The target is a Bacterial toxin 35 domain-containing protein from Priestia.

Target sequence: MLVQLQAMNENQIHHVIYGSRRSNHYWERLVPNRNWDEIDKIIRLVIKTGQDQKYKKIFKRTKRIEGEPVEVVYLQLKDGSYKLSNAWINFEGKTL

Starting binder sequence: MSIEDFIYTVKDIKKEKILNASPKEKKKLFKEYLSIMKELEREMPELFEEEKDEVLAHAKELKSLL

Predicted complex (target, then binder):
Amino acid sequence: MLVQLQAMNENQIHHVIYGSRRSNHYWERLVPNRNWDEIDKIIRLVIKTGQDQKYKKIFKRTKRIEGEPVEVVYLQLKDGSYKLSNAWINFEGKTL
Amino acid sequence: MSIEDFIYTVKDIKKEKILNASPKEKKKLFKEYLSIMKELEREMPELFEEEKDEVLAHAKELKSLL
């Protein structure tokens, strides 16, 4: 079964890779050069095989990949495809 | 997930749903956004204050799509 994601623009990709000034996403811990194609593969794996969690109407999937606690938030569309919203390595263990 | 990632993610999800919704559903989705942010402010007032300007900007953006 293929995991299909809607195309993302460059700003969305940049936010996933780097996060923000107050929220580092730590992707260098799994993908040292922050190559999006490699990060995208990890994200798709977590969507396919991760554990479901819910927080305040937000659904996310989590999975440890090579020991790193990856978290992914996405929207499942009516046609069965997905739209990625955000993804990160929760290295700091924040529990929101 | 950090509060900043939560705020970003809720806005992103709501924007997507609003863009694909009927006029009646757009208003409902916007009210849901406001409700979620008010709940966040009640639960984490100090952290929310640090992000209040971003939340206000997000609310203005979403309202403009109605």

Every structure and every effect on binding described here comes from computation, not experiment.

## Step 1: E50D

The starting binder is the first baseline. Its E50, in helix 3, hydrogen-bonds through its backbone to the target's loop residue R22. Does E50D improve predicted binding?

Result: No, it is neither better nor worse, and the baseline stands. D50 keeps the bond, which plausibly depends little on side-chain length. The binder's E4 trades hydrogen bonds to the target's S20 and R22 for a salt bridge with R22.

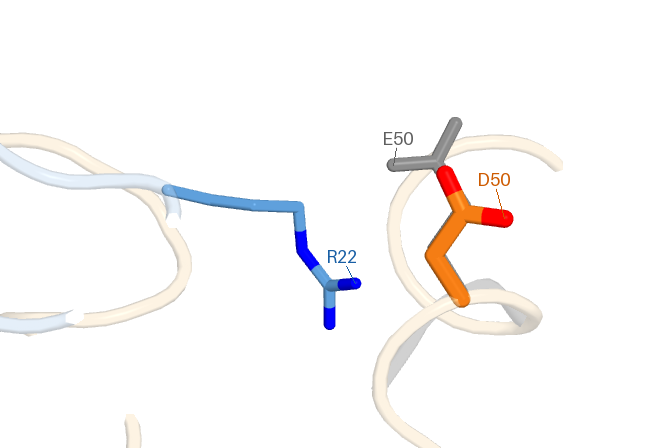
E50D beside the target's R22, with the old side chain gray, the new one orange and target residues blue. These views use one predicted model apiece and draw its polar contacts as dashes; a bond that most other predictions lack is treated as absent in the text.

## Step 2: K17Y

The binder's K17, in helix 1, only grazes the target's L75. True or false: K17Y would boost predicted affinity.

Result: False; it stays level, and K17 remains. Y17 rests against L75, and the binder's E16 gains a salt bridge with the target's K83, but neither brings a computed benefit.

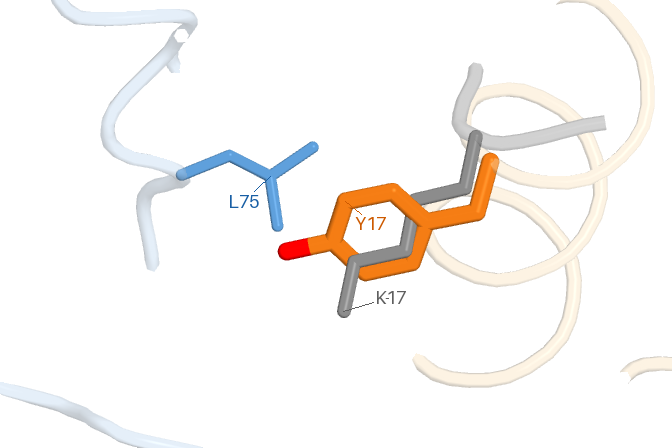
K17Y with the target's L75.

## Step 3: F6I

F6, in the binder's helix 1, lies against the target's Y55, K56 and I58. Is predicted binding preserved, improved or reduced following F6I?

Result: Reduced, so F6 stays. The variant cannot be placed reliably on the target. Isoleucine is also hydrophobic, but its smaller, branched shape probably cannot cover the surface that the flat ring does.

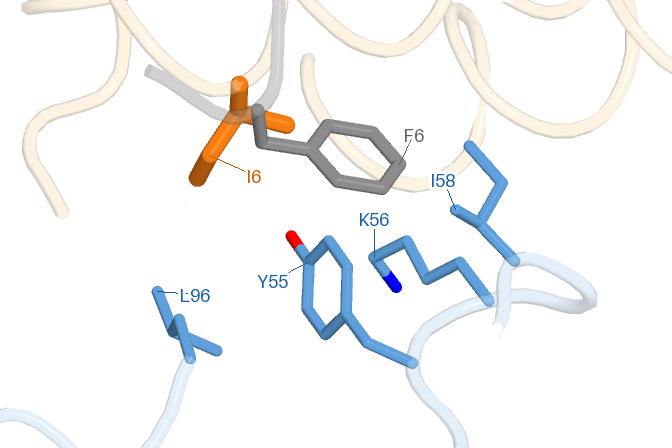
F6I with the target's Y55, K56, I58 and L96.

## Step 4: F6M+E39Q

Beside the F6 ring, E39 in the binder's helix 2 forms a salt bridge with the target's K56. What is the likely effect of F6M+E39Q?

Result: A large predicted loss, with no dependable binding geometry, and the pair is dropped. Losing the ring, the charge or both could be responsible.

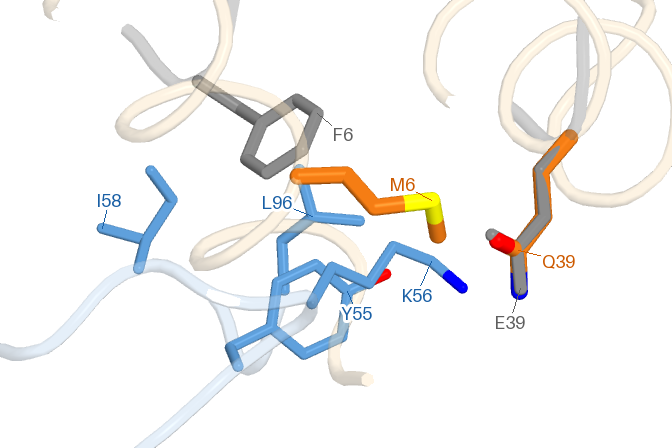
F6M+E39Q laid onto the earlier design's pose, with the target's Y55, K56, I58 and L96.

## Step 5: E16Y

E16, in the binder's helix 1, contacts the target's strand residues L75 and K83. Does E16Y reduce predicted affinity?

Result: No, it raises it greatly, and this variant becomes the baseline. Y16 keeps both contacts, reaches the target's L77 and hydrogen-bonds to its Q6. An aromatic ring probably suits the two leucines and the lysine's hydrocarbon stem better than a carboxylate does.

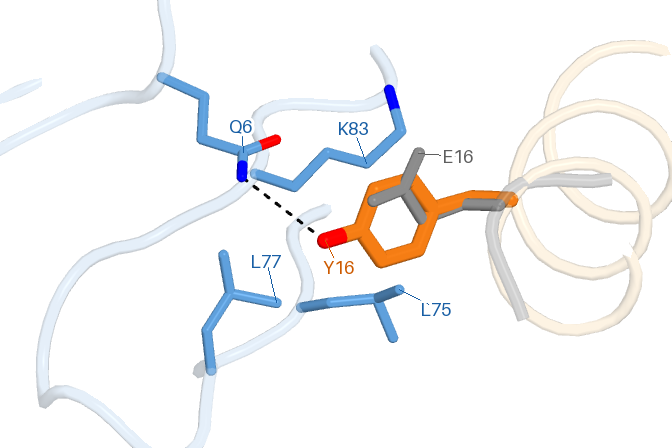
E16Y with the target's Q6, L75, L77 and K83.

## Step 6: E50D+E51N

In the new baseline's helix 3, E50 only brushes the target's R22, while E51 forms a salt bridge with it. Does E50D+E51N improve modelled binding?

Result: Yes, and both replacements join the baseline. D50 makes a backbone hydrogen bond to R22, N51 hydrogen-bonds to it too, and the binder's T9 gains contact with the target's I58. The shorter pair may fit the arginine better. E50D alone was neutral on the earlier baseline, but N51 is never tested alone, so the credit belongs to the pair.

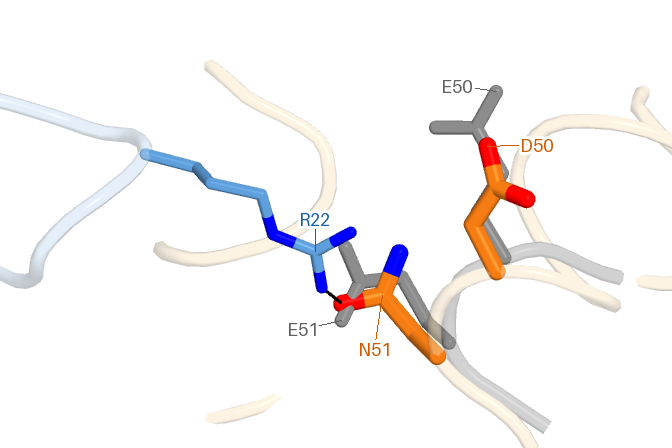
E50D+E51N with the target's R22.

## Step 7: I3V

I3, early in the binder's helix 1, touches the target's loop residue L96. True or false: I3V would boost computed affinity.

Result: False; it stays level, and I3 is retained. V3 still meets L96, although the binder's L40 no longer does. A slightly smaller hydrophobic group seems sufficient here.

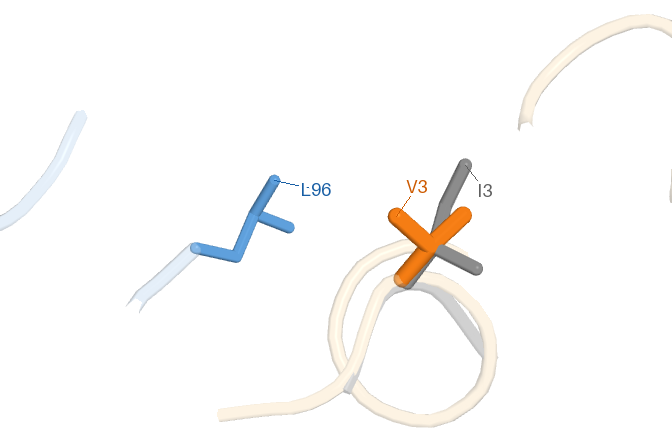
I3V with the target's L96.

## Step 8: Y8W

Y8, in the binder's helix 1, rests on the target's H15, in a helix, and N86, in a strand. Is predicted binding preserved, improved or reduced following Y8W?

Result: Preserved, leaving the baseline unchanged. W8 covers the same residues, suggesting that either ring will serve and the tyrosine hydroxyl is dispensable.

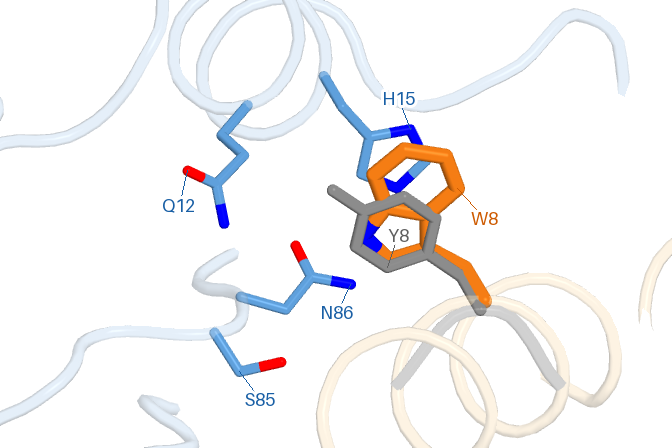
Y8W with the target's Q12, H15, S85 and N86.

## Step 9: S2D+D12S

The binder's S2, just before helix 1, hydrogen-bonds to the target's S23. D12, within that helix, forms a salt bridge with the target's K83 and a hydrogen bond with its S85. What is the likely effect of S2D+D12S?

Result: Predicted binding falls sharply, and neither is kept. D2 retains the S23 bond and touches the target's K94, but S12 loses both polar links. The binder's D5 also stops packing against the target's H25. The missing D12 carboxylate is a plausible cause, though the pairing prevents a firm assignment.

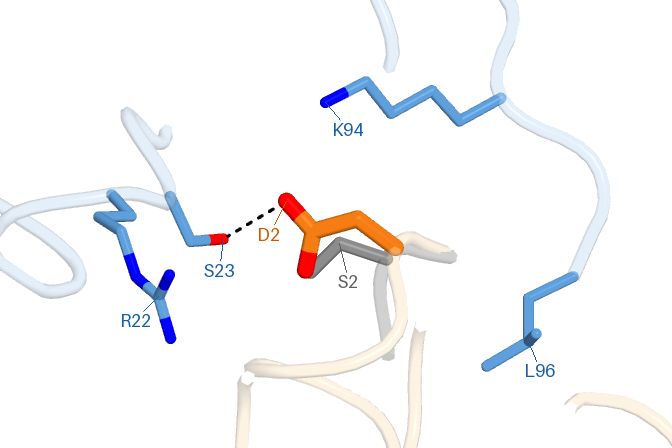
S2D with the target's R22, S23, K94 and L96.

## Step 10: E43D

E43, in the binder's helix 2, makes a salt bridge with the target's K56. Does E43D reduce expected affinity?

Result: No, it leaves it about as is, and E43 stays. D43 holds the bridge, probably because the flexible lysine can reach either acid. The binder's T9 and L40 lose contact with the target's I58 and L96, respectively, at no evident cost.

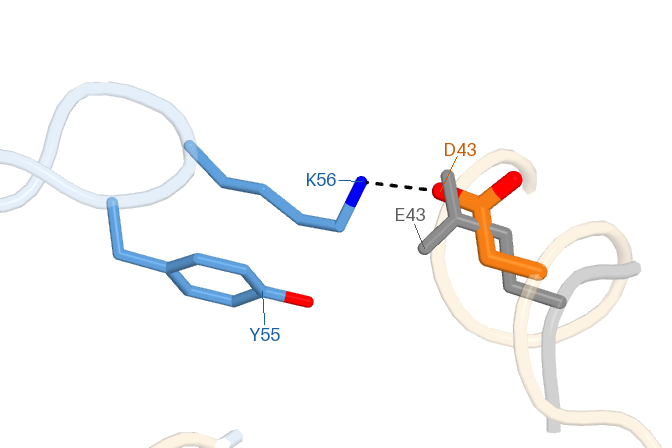
E43D with the target's Y55 and K56.

## Step 11: Y8N

The binder's Y8 still lies across the target's H15 and N86. Does Y8N improve predicted binding?

Result: No, it is a severe regression and is discarded. How the variant would dock is uncertain. A small amide presumably lacks the broad face that tyrosine and tryptophan both offer.

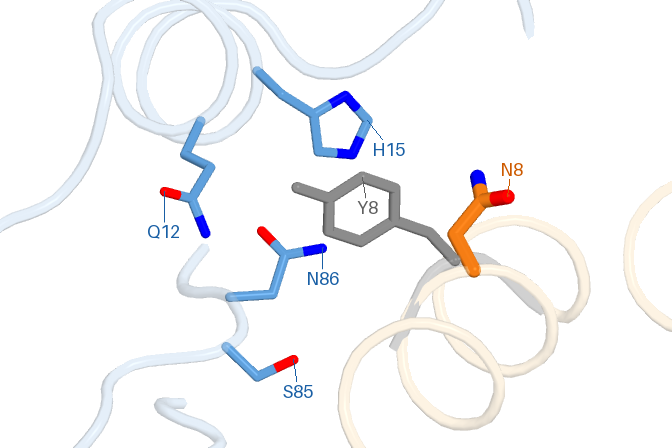
Y8N with the target's Q12, H15, S85 and N86.

## Step 12: T9S

T9, in the binder's helix 1, contacts the target's I58 and V73 and hydrogen-bonds to its N86. True or false: T9S would boost predicted affinity.

Result: True, it goes up, and S9 enters the baseline. Serine keeps V73 and the N86 bond but gives up I58, while the binder's L40 leaves the target's L96. These contacts do not explain the gain; removing the methyl branch may let the helix settle more comfortably.

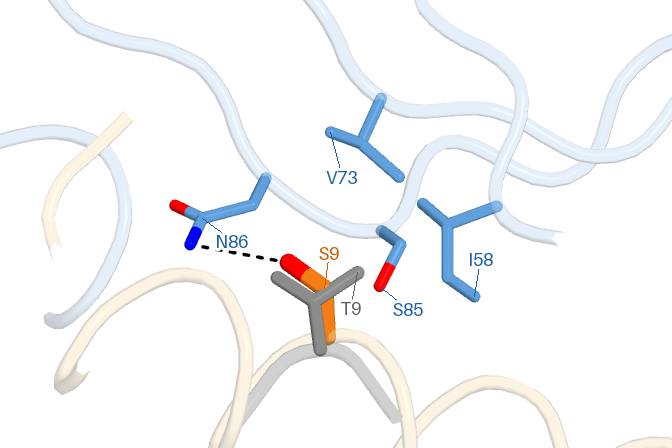
T9S with the target's I58, V73, S85 and N86.

## Step 13: E4M+V10A

In the binder's helix 1, E4 lies against the target's R22 and S23, forming a salt bridge with R22, and V10 touches the target's I58. Is modelled binding preserved, improved or reduced following E4M+V10A?

Result: Greatly reduced, with no trustworthy placement, so the baseline stands. The pair removes a complementary charge and trims a hydrophobic side chain, and either could matter.

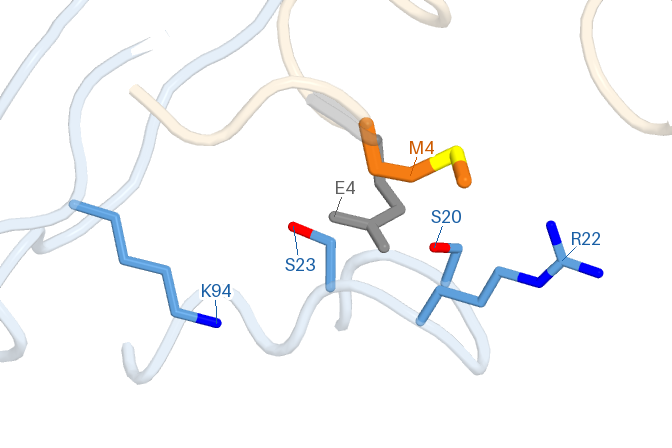
E4M with the target's S20, R22, S23 and K94.

## Step 14: I3L+E4Y

The binder's I3 meets the target's L96, while E4 touches its S23 and pairs with its R22. What is the likely effect of I3L+E4Y?

Result: A predicted loss, and neither is adopted. L3 keeps L96, and Y4 lies against the target's S20 and R22, with the binder's E54 taking over the salt bridge. The binder's F6 loses contact with L96, and S9 loses its bond to the target's N86. Helix 1 may sit less well, though neither replacement can be singled out.

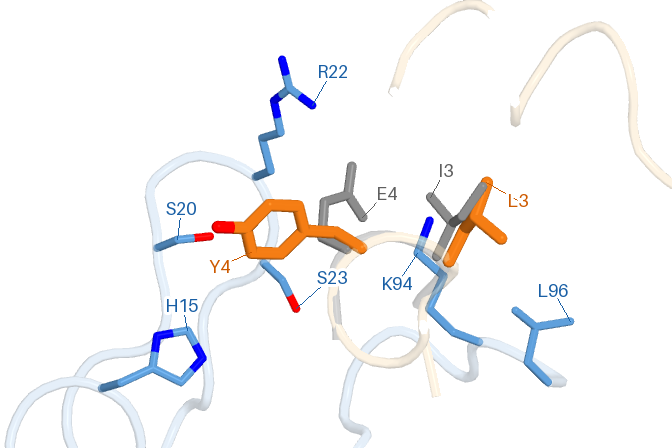
I3L+E4Y with the target's H15, S20, R22, S23, K94 and L96.

## Step 15: Y16Q

The binder's Y16 now covers the target's L75, L77 and K83, without the earlier Q6 bond. Does Y16Q reduce predicted affinity?

Result: Yes, greatly, so Y16 stays. Q16 touches only K83, and the binder's D12 loses its salt bridge to that lysine. Both glutamate and glutamine fall far short, suggesting that tyrosine helps by covering the leucines rather than merely removing a charge.

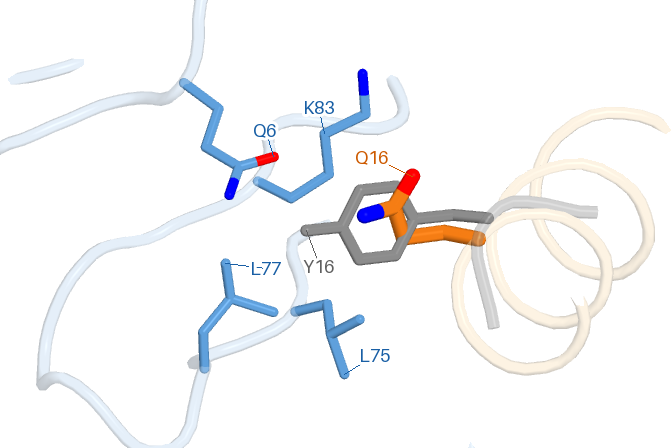
Y16Q with the target's Q6, L75, L77 and K83.

## Step 16: Y8S

The binder's Y8 ring remains against the target's H15 and N86. Does Y8S improve computed binding?

Result: No, it is far worse and is not kept. S8 makes no lasting contact. The binder's S9 lets go of the target's V73 and N86, and D12 loses its bridge to K83. New contacts from the binder's M1 and I36 do not compensate. The ring probably helps seat this whole stretch of helix.

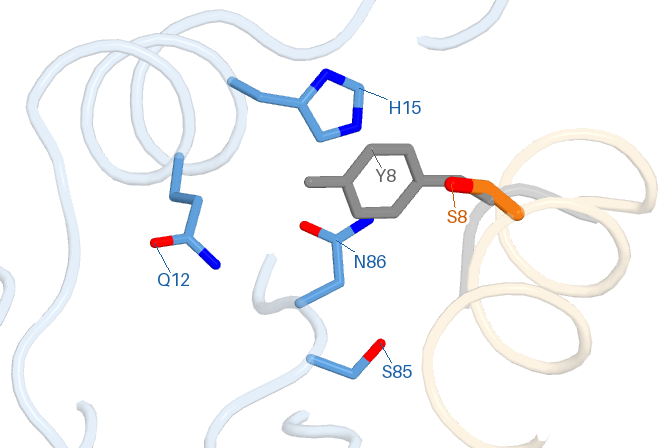
Y8S with the target's Q12, H15, S85 and N86.

## Step 17: S9A

The binder's S9 touches the target's V73 and hydrogen-bonds to its N86. True or false: S9A would boost expected affinity.

Result: False; it goes down, and S9 remains. A9 keeps V73 and makes a backbone hydrogen bond to the target's S85, but the N86 bond disappears, as does the binder's E4 bridge to the target's R22. Serine seems to offer the useful hydroxyl without threonine's bulk.

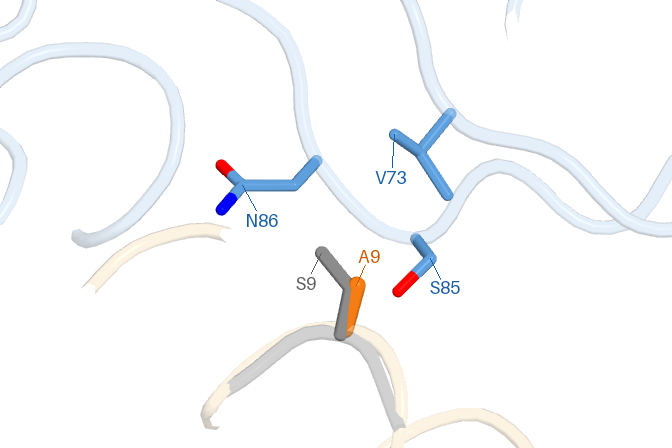
S9A with the target's V73, S85 and N86.

## Step 18: F6N

In this baseline, the binder's F6 contacts the target's Y55, K56, I58 and L96. Is predicted binding preserved, improved or reduced following F6N?

Result: Sharply reduced, so F6 is retained. No convincing bound arrangement emerges. Asparagine gives up both the ring and its hydrophobicity, probably a poor match for this largely nonpolar patch.

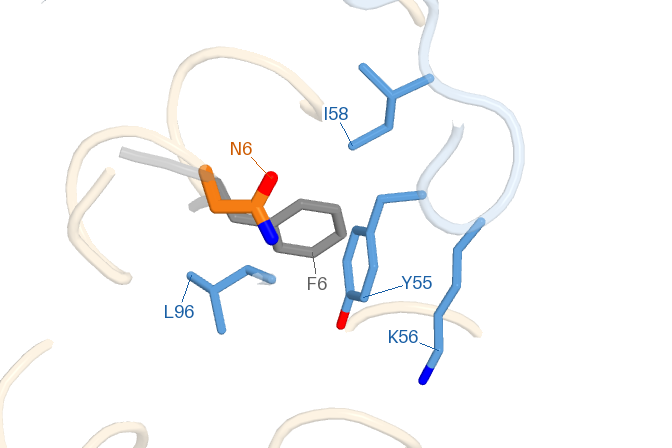
F6N with the target's Y55, K56, I58 and L96.

## Step 19: M1W

The binder's N-terminal M1 nestles against the target's Y55 and W88, and its backbone hydrogen-bonds to the backbones of K94 and L96. What is the likely effect of M1W?

Result: A predicted loss, so M1 stays. W1 touches the target's I58, K60, V73, W88 and L96, but loses Y55 and the L96 backbone bond. The binder's S9 leaves V73 and shifts its hydrogen bond from the target's N86 to S85. The bulky ring may gain its contacts by nudging the helix out of place.

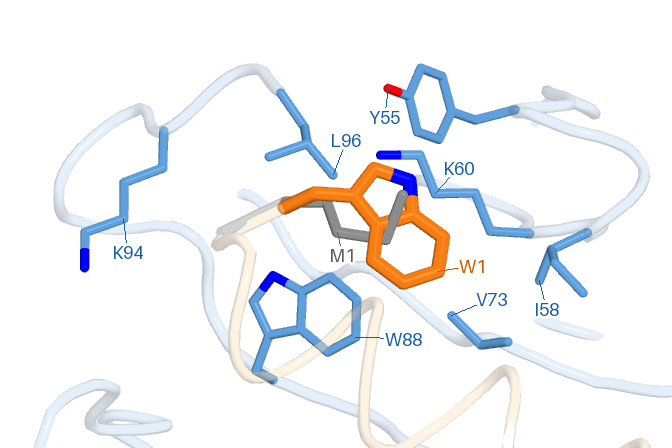
M1W with the target's Y55, I58, K60, V73, W88, K94 and L96.

## What this target wants

The best design carries T9S+E16Y+E50D+E51N. It is predicted to bind far better than the start, with a confidently modelled interface.

Final binder sequence: MSIEDFIYSVKDIKKYKILNASPKEKKKLFKEYLSIMKELEREMPELFEDNKDEVLAHAKELKSLL

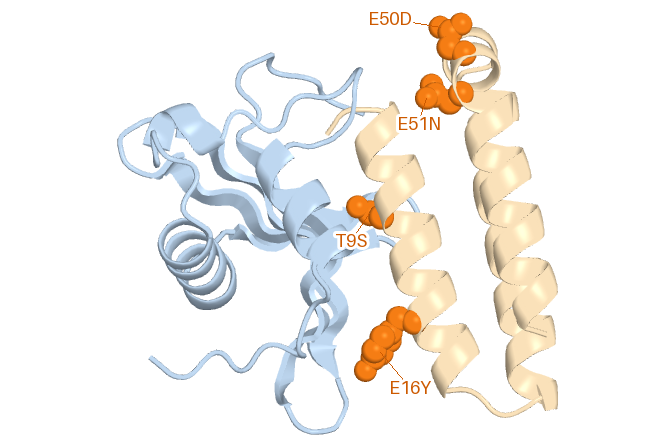
The final complex, with the target pale blue, the binder pale orange and the side chains that differ from the start as orange spheres.

The predictions favor an interface carried by the binder's helix 1 and its aromatic side chains: phenylalanine at 6 against the target's Y55, K56, I58 and L96, tyrosine or tryptophan at 8 against H15 and N86, and tyrosine at 16 over L75, L77 and K83. Among these, binder position 9 does best as serine, bonded to the target's N86. Position 1 prefers methionine to tryptophan, and position 3 accepts isoleucine or valine.

Polar partners surround this core. The predictions support keeping the binder's acids at 4, 12 and 39, facing the target's R22, K83 and K56, and its V10 against I58, although these were changed only in pairs. Either acid serves at binder position 43, and D50 with N51 suits the target's R22. The binder's D5, never varied, hydrogen-bonds to the target's S23, H25 and N86.

The predictions argue against replacing the rings at 6, 8 or 16 with smaller nonaromatic side chains, removing the hydroxyl at 9, or adding bulk simply to gain contacts.